The target is a VOC family protein from Bacillaceae.

Target sequence: MKQFQLLNWVVEVDVEKTREFYRNEMEQCDCLYCENYRIACKSIDSSINDVFTSLGIQPAMPSHLSEFGDTEGLHLYIGHYHIVGHLIEGRYCTDSETDEMNVATIGNFTIWLEKELTFVHDELPRPVLQLAFEVGLPWVLSEKPED

Starting minibinder sequence: MSERKRRVYKALSRVAKSLGKSKDIEKLIKAIRKELRKSGLEDELEFALNFVRFRKEGDIYYLEQR

Structure prediction before any mutation:
Amino acid sequence: MKQFQLLNWVVEVDVEKTREFYRNEMEQCDCLYCENYRIACKSIDSSINDVFTSLGIQPAMPSHLSEFGDTEGLHLYIGHYHIVGHLIEGRYCTDSETDEMNVATIGNFTIWLEKELTFVHDELPRPVLQLAFEVGLPWVLSEKPED
Amino acid sequence: MSERKRRVYKALSRVAKSLGKSKDIEKLIKAIRKELRKSGLEDELEFALNFVRFRKEGDIYYLEQR
Repeated sequence: MKQFQLLNWVVEVDVEKTREFYRNEMEQCDCLYCENYRIACKSIDSSINDVFTSLGIQPAMPSHLSEFGDTEGLHLYIGHYHIVGHLIEGRYCTDSETDEMNVATIGNFTIWLEKELTFVHDELPRPVLQLAFEVGLPWVLSEKPED
Repeated sequence: MSERKRRVYKALSRVAKSLGKSKDIEKLIKAIRKELRKSGLEDELEFALNFVRFRKEGDIYYLEQR
């Protein structure tokens, strides 16, 4: 495992196991909102892209993802990734405890760690970190979503 | 506003994990309402429902987040 200083967090991550998990073919949601996320991720800022890839994440493959509407062409996405690793120092963001010490911004992504795990793929090695995010991304598909 | 949506996301994720399908769509809506209430978000039910789909396969409804 490798130790990372991620802003106010210190995490220990098995990058090779994480990368191996993301190399496997995984079922992805076929809806337009999710397809748009996958395509728009190809153009995210290098600062956050480098963080994701250094942790072993493929940004186009969130474990869970939702779209929460658009404002002036930017579609708000909230979702999370899973990593093989654990938290050494810092705080999880919870429903009742949110402040700037447990939420961080890199590029146009806001990220945080969550203690409660959802949608963990059975084949992901343990231990598991849940890295959640919020981001506004443009609509890049020719097809428009139905509201 | 942004924190509000993050909390709704988490509540919906819990429902999807715990009761992600039912033959009775009203059970899914009740589960969402219950989960939102636990987070102090009961007034956000109509907002939250704008961001889910109830996909039907056979006689079973599946809760899917948008």

All structures and binding effects described here are computed, not measured.

Round 1 makes p.Lys10His in the binder's first helix, where the lysine lies against target Glu114 and forms a salt bridge with it. The edit is worth a look, because it is predicted to impair binding relative to the starting design, which remains the reference (the best design so far). The variant cannot be placed reliably on the target. Histidine, shorter and mostly uncharged, is probably a poor partner for the glutamate.

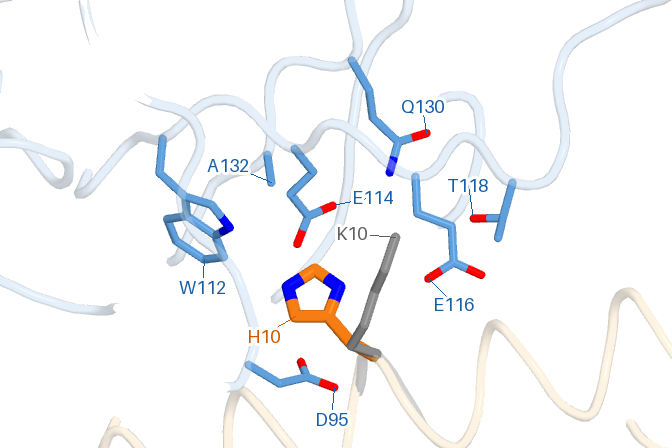
The p.Lys10His variant overlaid on the reference pose, with the old side chain gray, the new one orange and target residues, including Asp95 and Glu114, blue. Each close-up shows one of several predicted models, with close polar atoms joined by dashes; the text follows the consensus of the predictions, so the two can differ.

Round 2 tries p.Arg66Tyr at the binder's C-terminus. The arginine touches and hydrogen-bonds to target Tyr33, and meets target Glu67 through a salt bridge and a backbone hydrogen bond. Summary for p.Arg66Tyr: a predicted setback. No dependable pose emerges, but losing the charge that pairs with the glutamate is a plausible cause.

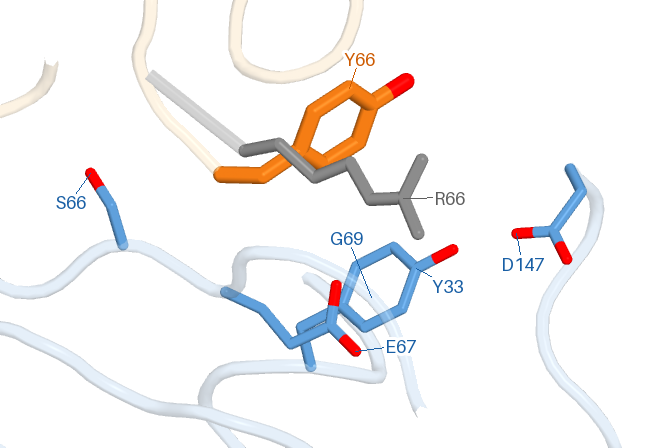
The p.Arg66Tyr variant overlaid on the reference pose, near target Tyr33 and Glu67.

Round 3 makes p.Ser2Arg, replacing a loop serine that hydrogen-bonds to target Glu134. Where this edit is made, predicted affinity climbs, and the variant becomes the reference. The arginine rests against that glutamate and forms a salt bridge, which appears to outweigh the loss of the backbone bond between binder Arg66 and target Glu67.

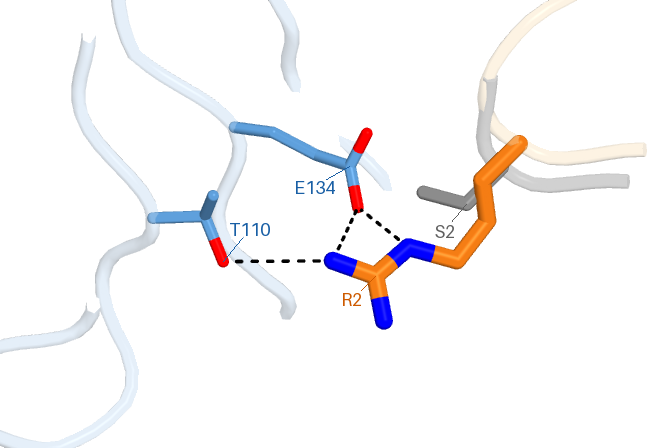
The p.Ser2Arg edit with target Thr110 and Glu134.

Round 4 combines p.Lys10Glu and p.Phe51His. Binder Lys10 now pairs with target Asp95 and Glu114, while binder Phe51, in the third helix, leans on target Phe68. The double substitution greatly reduces predicted affinity and leaves the binding mode uncertain. Charge repulsion and a weaker nonpolar contact could both contribute, but their effects are not separated.

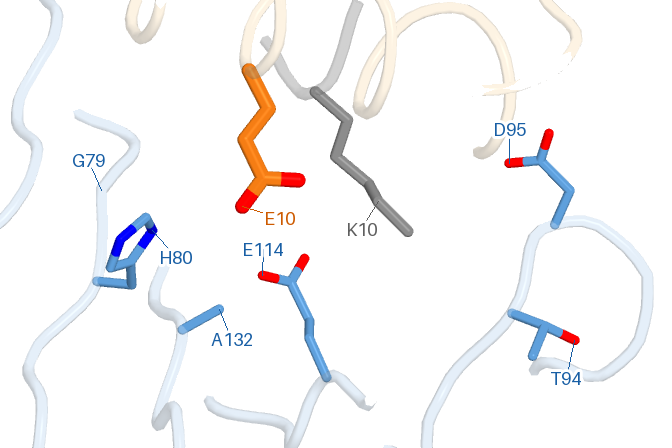
The p.Lys10Glu edit with target Asp95 and Glu114.

Round 5 tries p.Tyr9Leu in the first helix. The tyrosine nestles among target His64, Ser66, Phe68, Ile78 and Gly79, hydrogen-bonding to target His80 and the His64 backbone. The edit merits a look, because it severely impairs modelled binding. No reliable pose is found; leucine presumably underfills the site, and its side chain offers no hydrogen bonds.

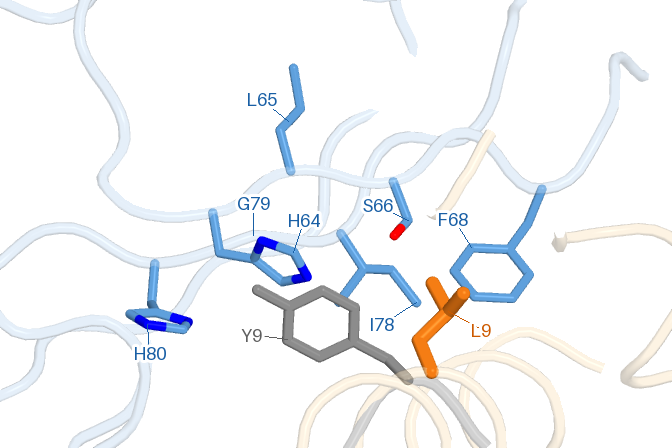
The p.Tyr9Leu variant overlaid on the reference pose, near target His64, Phe68 and His80.

Round 6 makes p.Phe51Leu, changing the ring that meets target Phe68. Summary for p.Phe51Leu: a large predicted setback. The complex is too uncertain to read contacts from, but the result suggests that hydrophobicity alone cannot replace the ring's size and flat face.

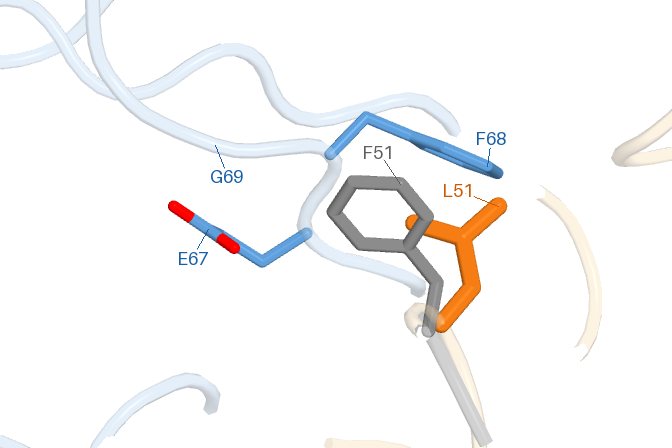
The p.Phe51Leu variant overlaid on the reference pose, near target Phe68.

Round 7 tries p.Lys5Arg at a first-helix lysine that touches target Leu76. Where this edit is made, computed affinity slips. Arginine keeps that contact and binder Tyr9 gains a hydrogen bond to target His64, but binder Lys10 loses its salt bridge to target Glu114. The bulkier group may shift how the helix sits.

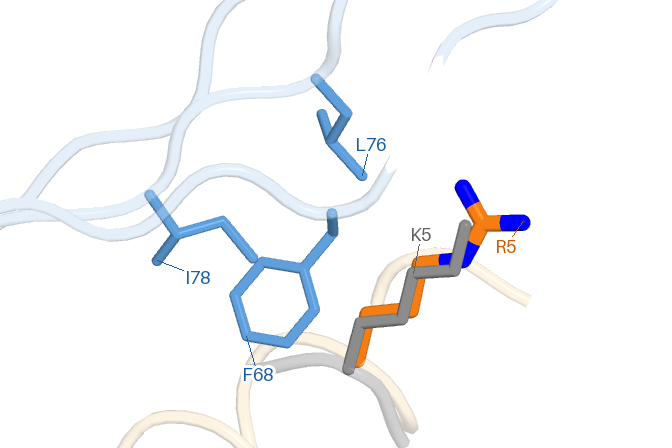
The p.Lys5Arg edit with target Phe68, Leu76 and Ile78.

Round 8 combines p.Tyr9Ile and p.Lys10Tyr, replacing the tyrosine bonded to target His64 and His80 and the lysine paired with target Asp95 and Glu114. The substitutions sharply reduce expected affinity, and the binder has no trustworthy placement. Losing both sets of polar interactions is a likely reason, though neither edit can be singled out.

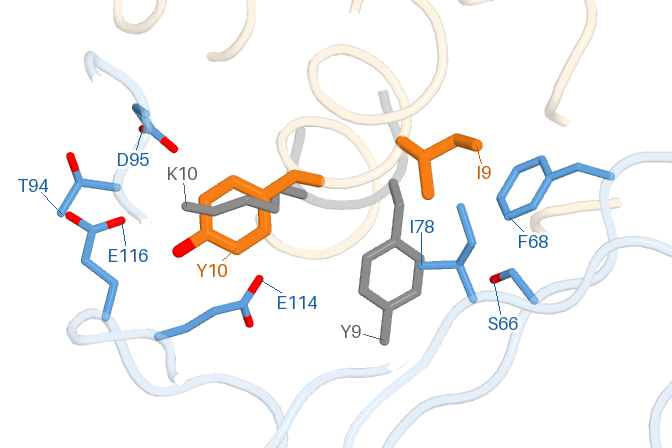
The p.Tyr9Ile and p.Lys10Tyr edits with target Phe68, Ile78, Asp95 and Glu114.

Round 9 makes p.Tyr9Phe, removing only the hydroxyl from the side chain that bonds to target His80 and the His64 backbone. It is worth a look, because it is predicted to impair binding severely. The pose is uncertain even with the ring retained, which suggests that the hydroxyl's hydrogen bonds anchor this site.

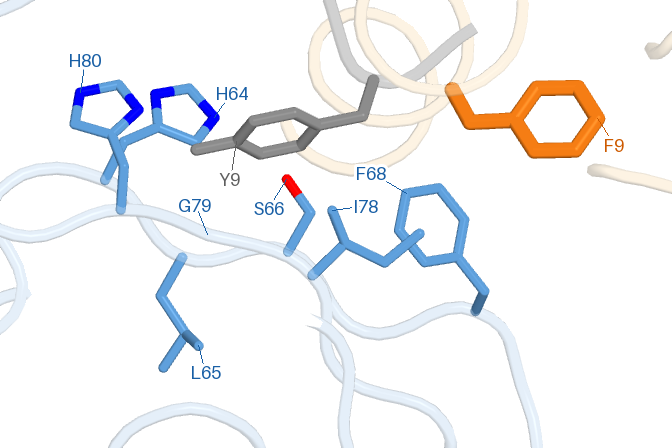
The p.Tyr9Phe edit with target His64, Phe68 and His80.

Round 10 tries p.Gln65Ile in the binder's second strand, where glutamine lies against target His64 and hydrogen-bonds to it and to target Ser66. Summary for p.Gln65Ile: a major computed setback. No convincing complex results. A branched, nonpolar side chain probably suits these polar partners poorly.

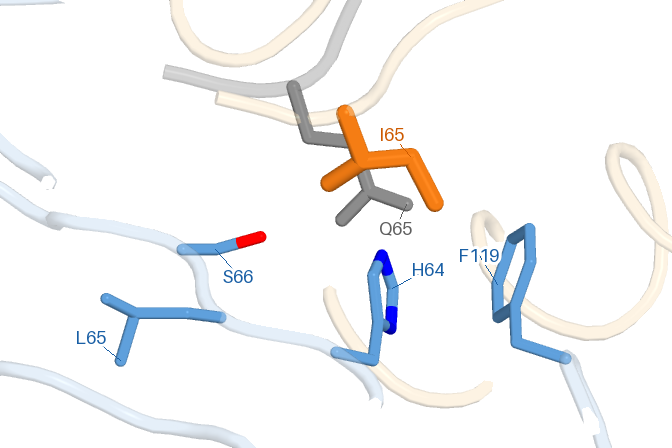
The p.Gln65Ile edit with target His64 and Ser66.

Round 11 makes p.Lys10Trp at the lysine bridging target Asp95 and Glu114. Where this edit is made, predicted affinity falls steeply. The new contacts cannot be assigned with confidence, but a large neutral ring seems a poor exchange for a positive charge between two acids.

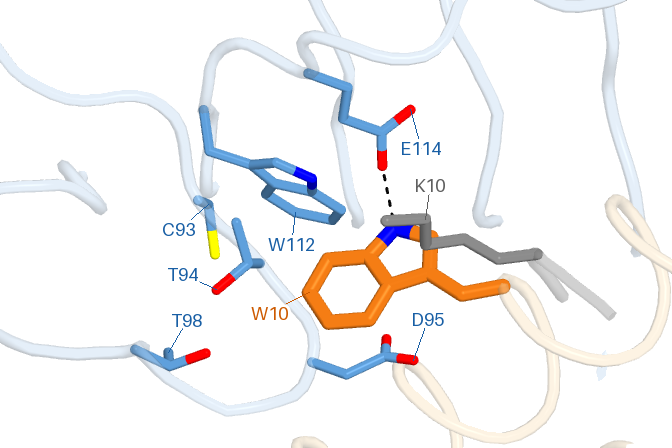
The p.Lys10Trp edit with target Asp95, Trp112 and Glu114.

Round 12 tries p.Lys17Glu, reversing the charge of a first-helix residue that hydrogen-bonds to the backbone of target Leu117. The substitution greatly enhances predicted affinity and joins p.Ser2Arg in the reference. The glutamate settles against target Thr118 and Phe119 and hydrogen-bonds to the latter's backbone. A carboxylate can accept a bond from a backbone NH, which lysine cannot, and that may make it the better match for this loop.

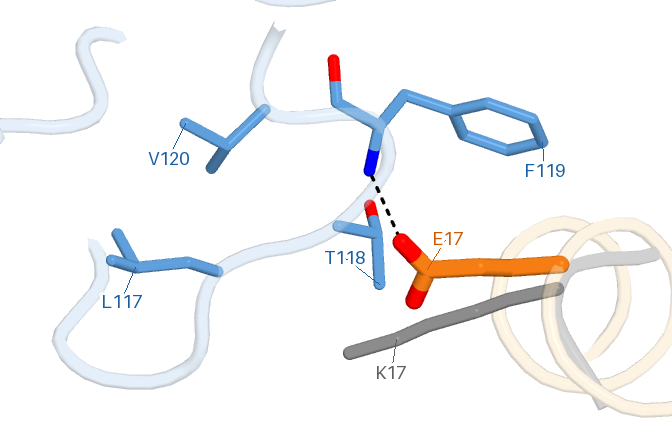
The p.Lys17Glu edit with target Leu117, Thr118 and Phe119.

Round 13 makes p.Ala16Tyr at the neighbouring alanine, which touches target Phe119. The edit deserves a look, because it badly impairs computed binding. The tyrosine reaches target His64 as well as Phe119, binder Arg2 gains contact with target Leu76, and binder Tyr9 bonds to the backbone of target His80. However, binder Gln65 loses its hydrogen bonds to target His64 and Ser66, perhaps because the new ring crowds it.

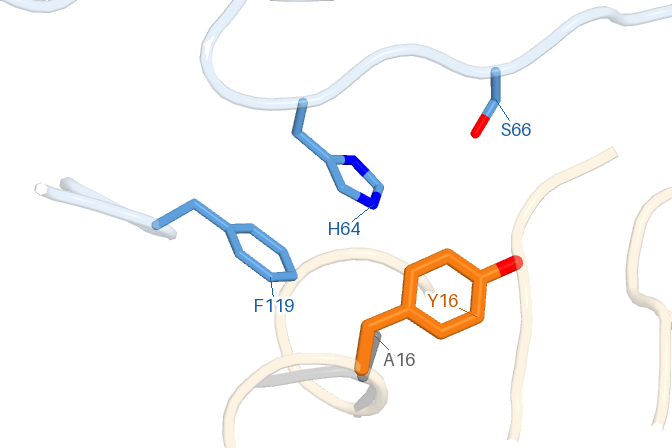
The p.Ala16Tyr edit with target His64, Ser66 and Phe119.

Round 14 combines p.Phe47Leu and p.Arg53Trp. Binder Phe47, in the third helix, rests on target Phe68, and binder Arg53, in the first strand, only grazes target Cys31. Summary for the pair: a predicted setback. The tryptophan lies against target Cys31 and Tyr33, but the leucine makes no lasting contact. Binder Arg2 also reaches target Leu76, and binder Tyr9 shifts its bond from the backbone to the side chain of target His64. The lost aromatic contact may outweigh the gains, though neither edit is tested alone.

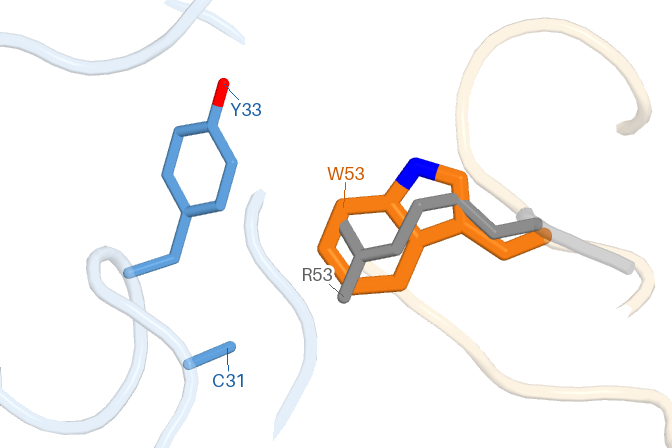
The p.Arg53Trp edit with target Cys31 and Tyr33.

Round 15 combines p.Arg2Met and p.Val8Ile. The arginine pairs with target Glu134, and the first-helix valine just brushes target Phe68. Where both edits are made, predicted affinity climbs, so both enter the reference. The methionine has no stable partner, the isoleucine still only brushes target Phe68, and binder Phe47 loses contact with that ring. These contacts do not explain the gain.

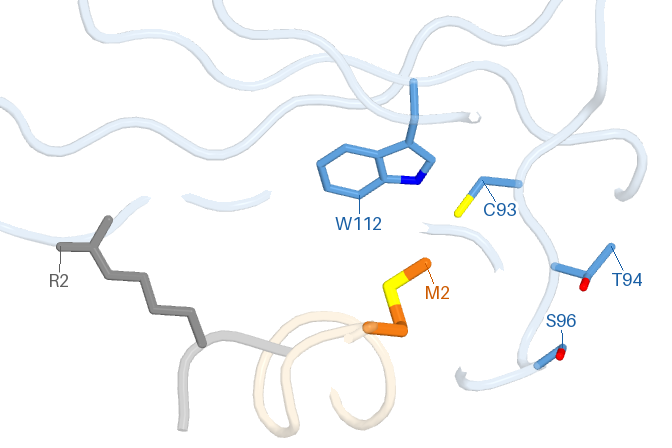
The p.Arg2Met edit, with the earlier binder overlaid on the new pose, near target Thr94 and Trp112.

Round 16 combines p.Met2Ser and p.Ala16Lys. The methionine has no regular target contact, and the alanine touches target Phe119. Together the substitutions are about neutral with respect to predicted affinity, and the reference stands. The serine hydrogen-bonds to target Glu134, and the lysine lies along target His64 and Phe119. Flexible lysine may fit where tyrosine does not, or the two edits may offset each other.

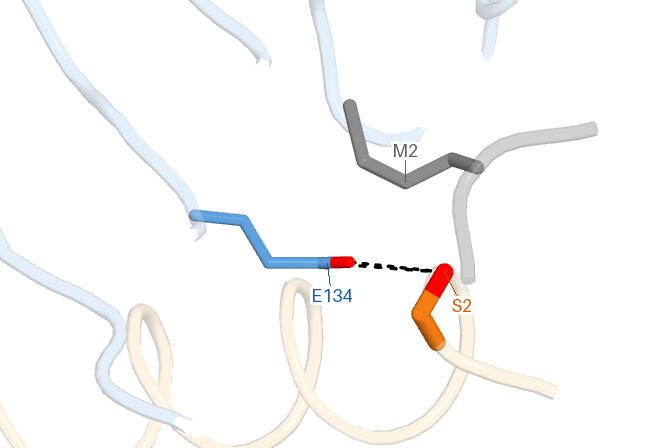
The p.Met2Ser edit, with the earlier binder overlaid on the new pose, near target Glu134.

Round 17 combines p.Glu3Ile, at a loop residue with no consistent target contact, and p.Gln65Met, at the glutamine bonded to target His64 and Ser66. The pair is worth a look, because it impairs modelled binding. The isoleucine skims target Thr98, and the methionine touches both of the glutamine's partners without hydrogen-bonding. Binder Lys10 loses its bridge to target Asp95, binder Ala16 leaves target Phe119, and binder Tyr9 switches from the backbone to the side chain of target His64. The missing amide is a plausible cause, consistent with round 10 but not isolated here.

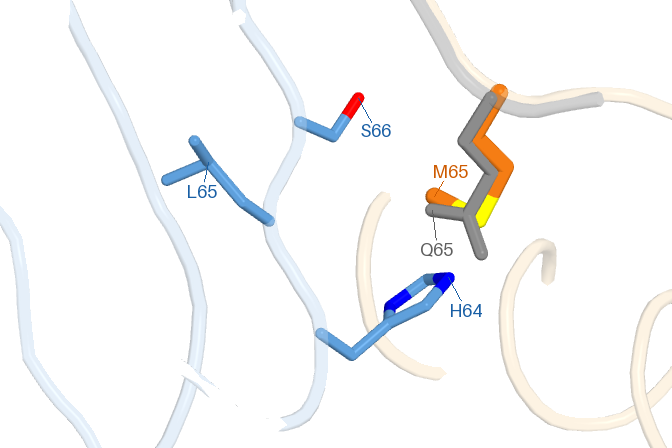
The p.Gln65Met edit with target His64, Leu65 and Ser66.

Round 18 tries p.Ile8Phe where the isoleucine lightly touches target Phe68. Summary for p.Ile8Phe: a large predicted setback. The new ring makes fuller contact with that residue, but binder Lys5 loses its hydrogen bond to the same residue's backbone. The extra bulk may push the helix out of position.

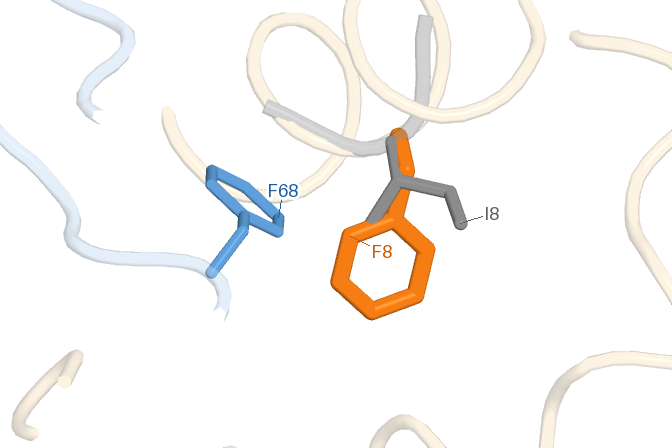
The p.Ile8Phe edit with target Phe68.

Round 19 makes p.Lys10Trp on the current reference, whose lysine still bridges target Asp95 and Glu114. Where this edit is made, expected affinity slips. The tryptophan covers target Cys93, Thr94, Asp95 and Glu114, hydrogen-bonding to the last. Binder Arg7 gains a bond to the backbone of target Asp95 and binder Ser13 one to target His64, while binder Tyr9 loses its bond to that histidine's backbone. The new contacts apparently do not repay the lost salt bridges.

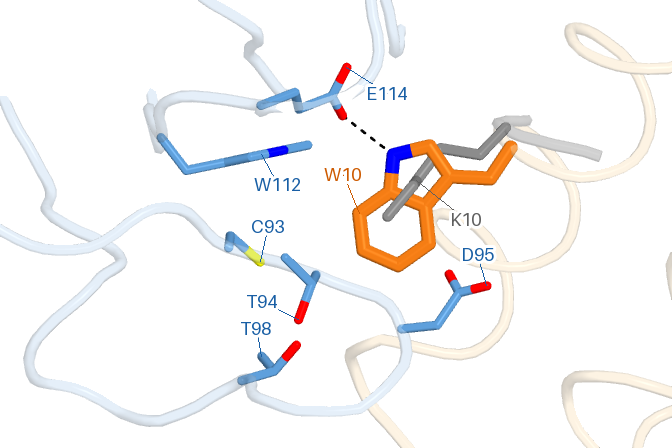
The p.Lys10Trp edit with target Cys93, Thr94, Asp95 and Glu114.

The best design overall is the reference from round 15. It differs from the start by p.Ser2Met, p.Val8Ile and p.Lys17Glu, is predicted to bind far better, and has a confidently modelled interface.

Final sequence: MMERKRRIYKALSRVAESLGKSKDIEKLIKAIRKELRKSGLEDELEFALNFVRFRKEGDIYYLEQR

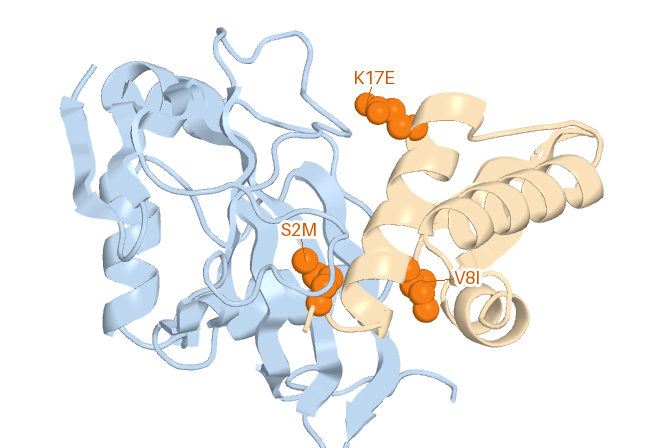
The whole final complex, with the target pale blue, the binder pale orange and the side chains that differ from the start as orange spheres.

Against this target, the predictions favor a binder whose first helix carries Tyr9, hydroxyl included, between target His64 and His80, a positive Lys10 facing target Asp95 and Glu114, and Glu17 accepting a hydrogen bond from the backbone of target Phe119. Binder Arg6 and Arg14, though untested, add salt bridges to the target's acids. Elsewhere the predictions favor aromatic Phe51 on target Phe68, polar Gln65 at target His64 and Ser66, and positive Arg66 beside target Glu67. They disfavor large rings at binder positions 8, 10 and 16, and even conservative swaps at binder Lys5, Tyr9 and Phe51. Extra packing tends to be a poor trade when it costs one of these hydrogen bonds or salt bridges.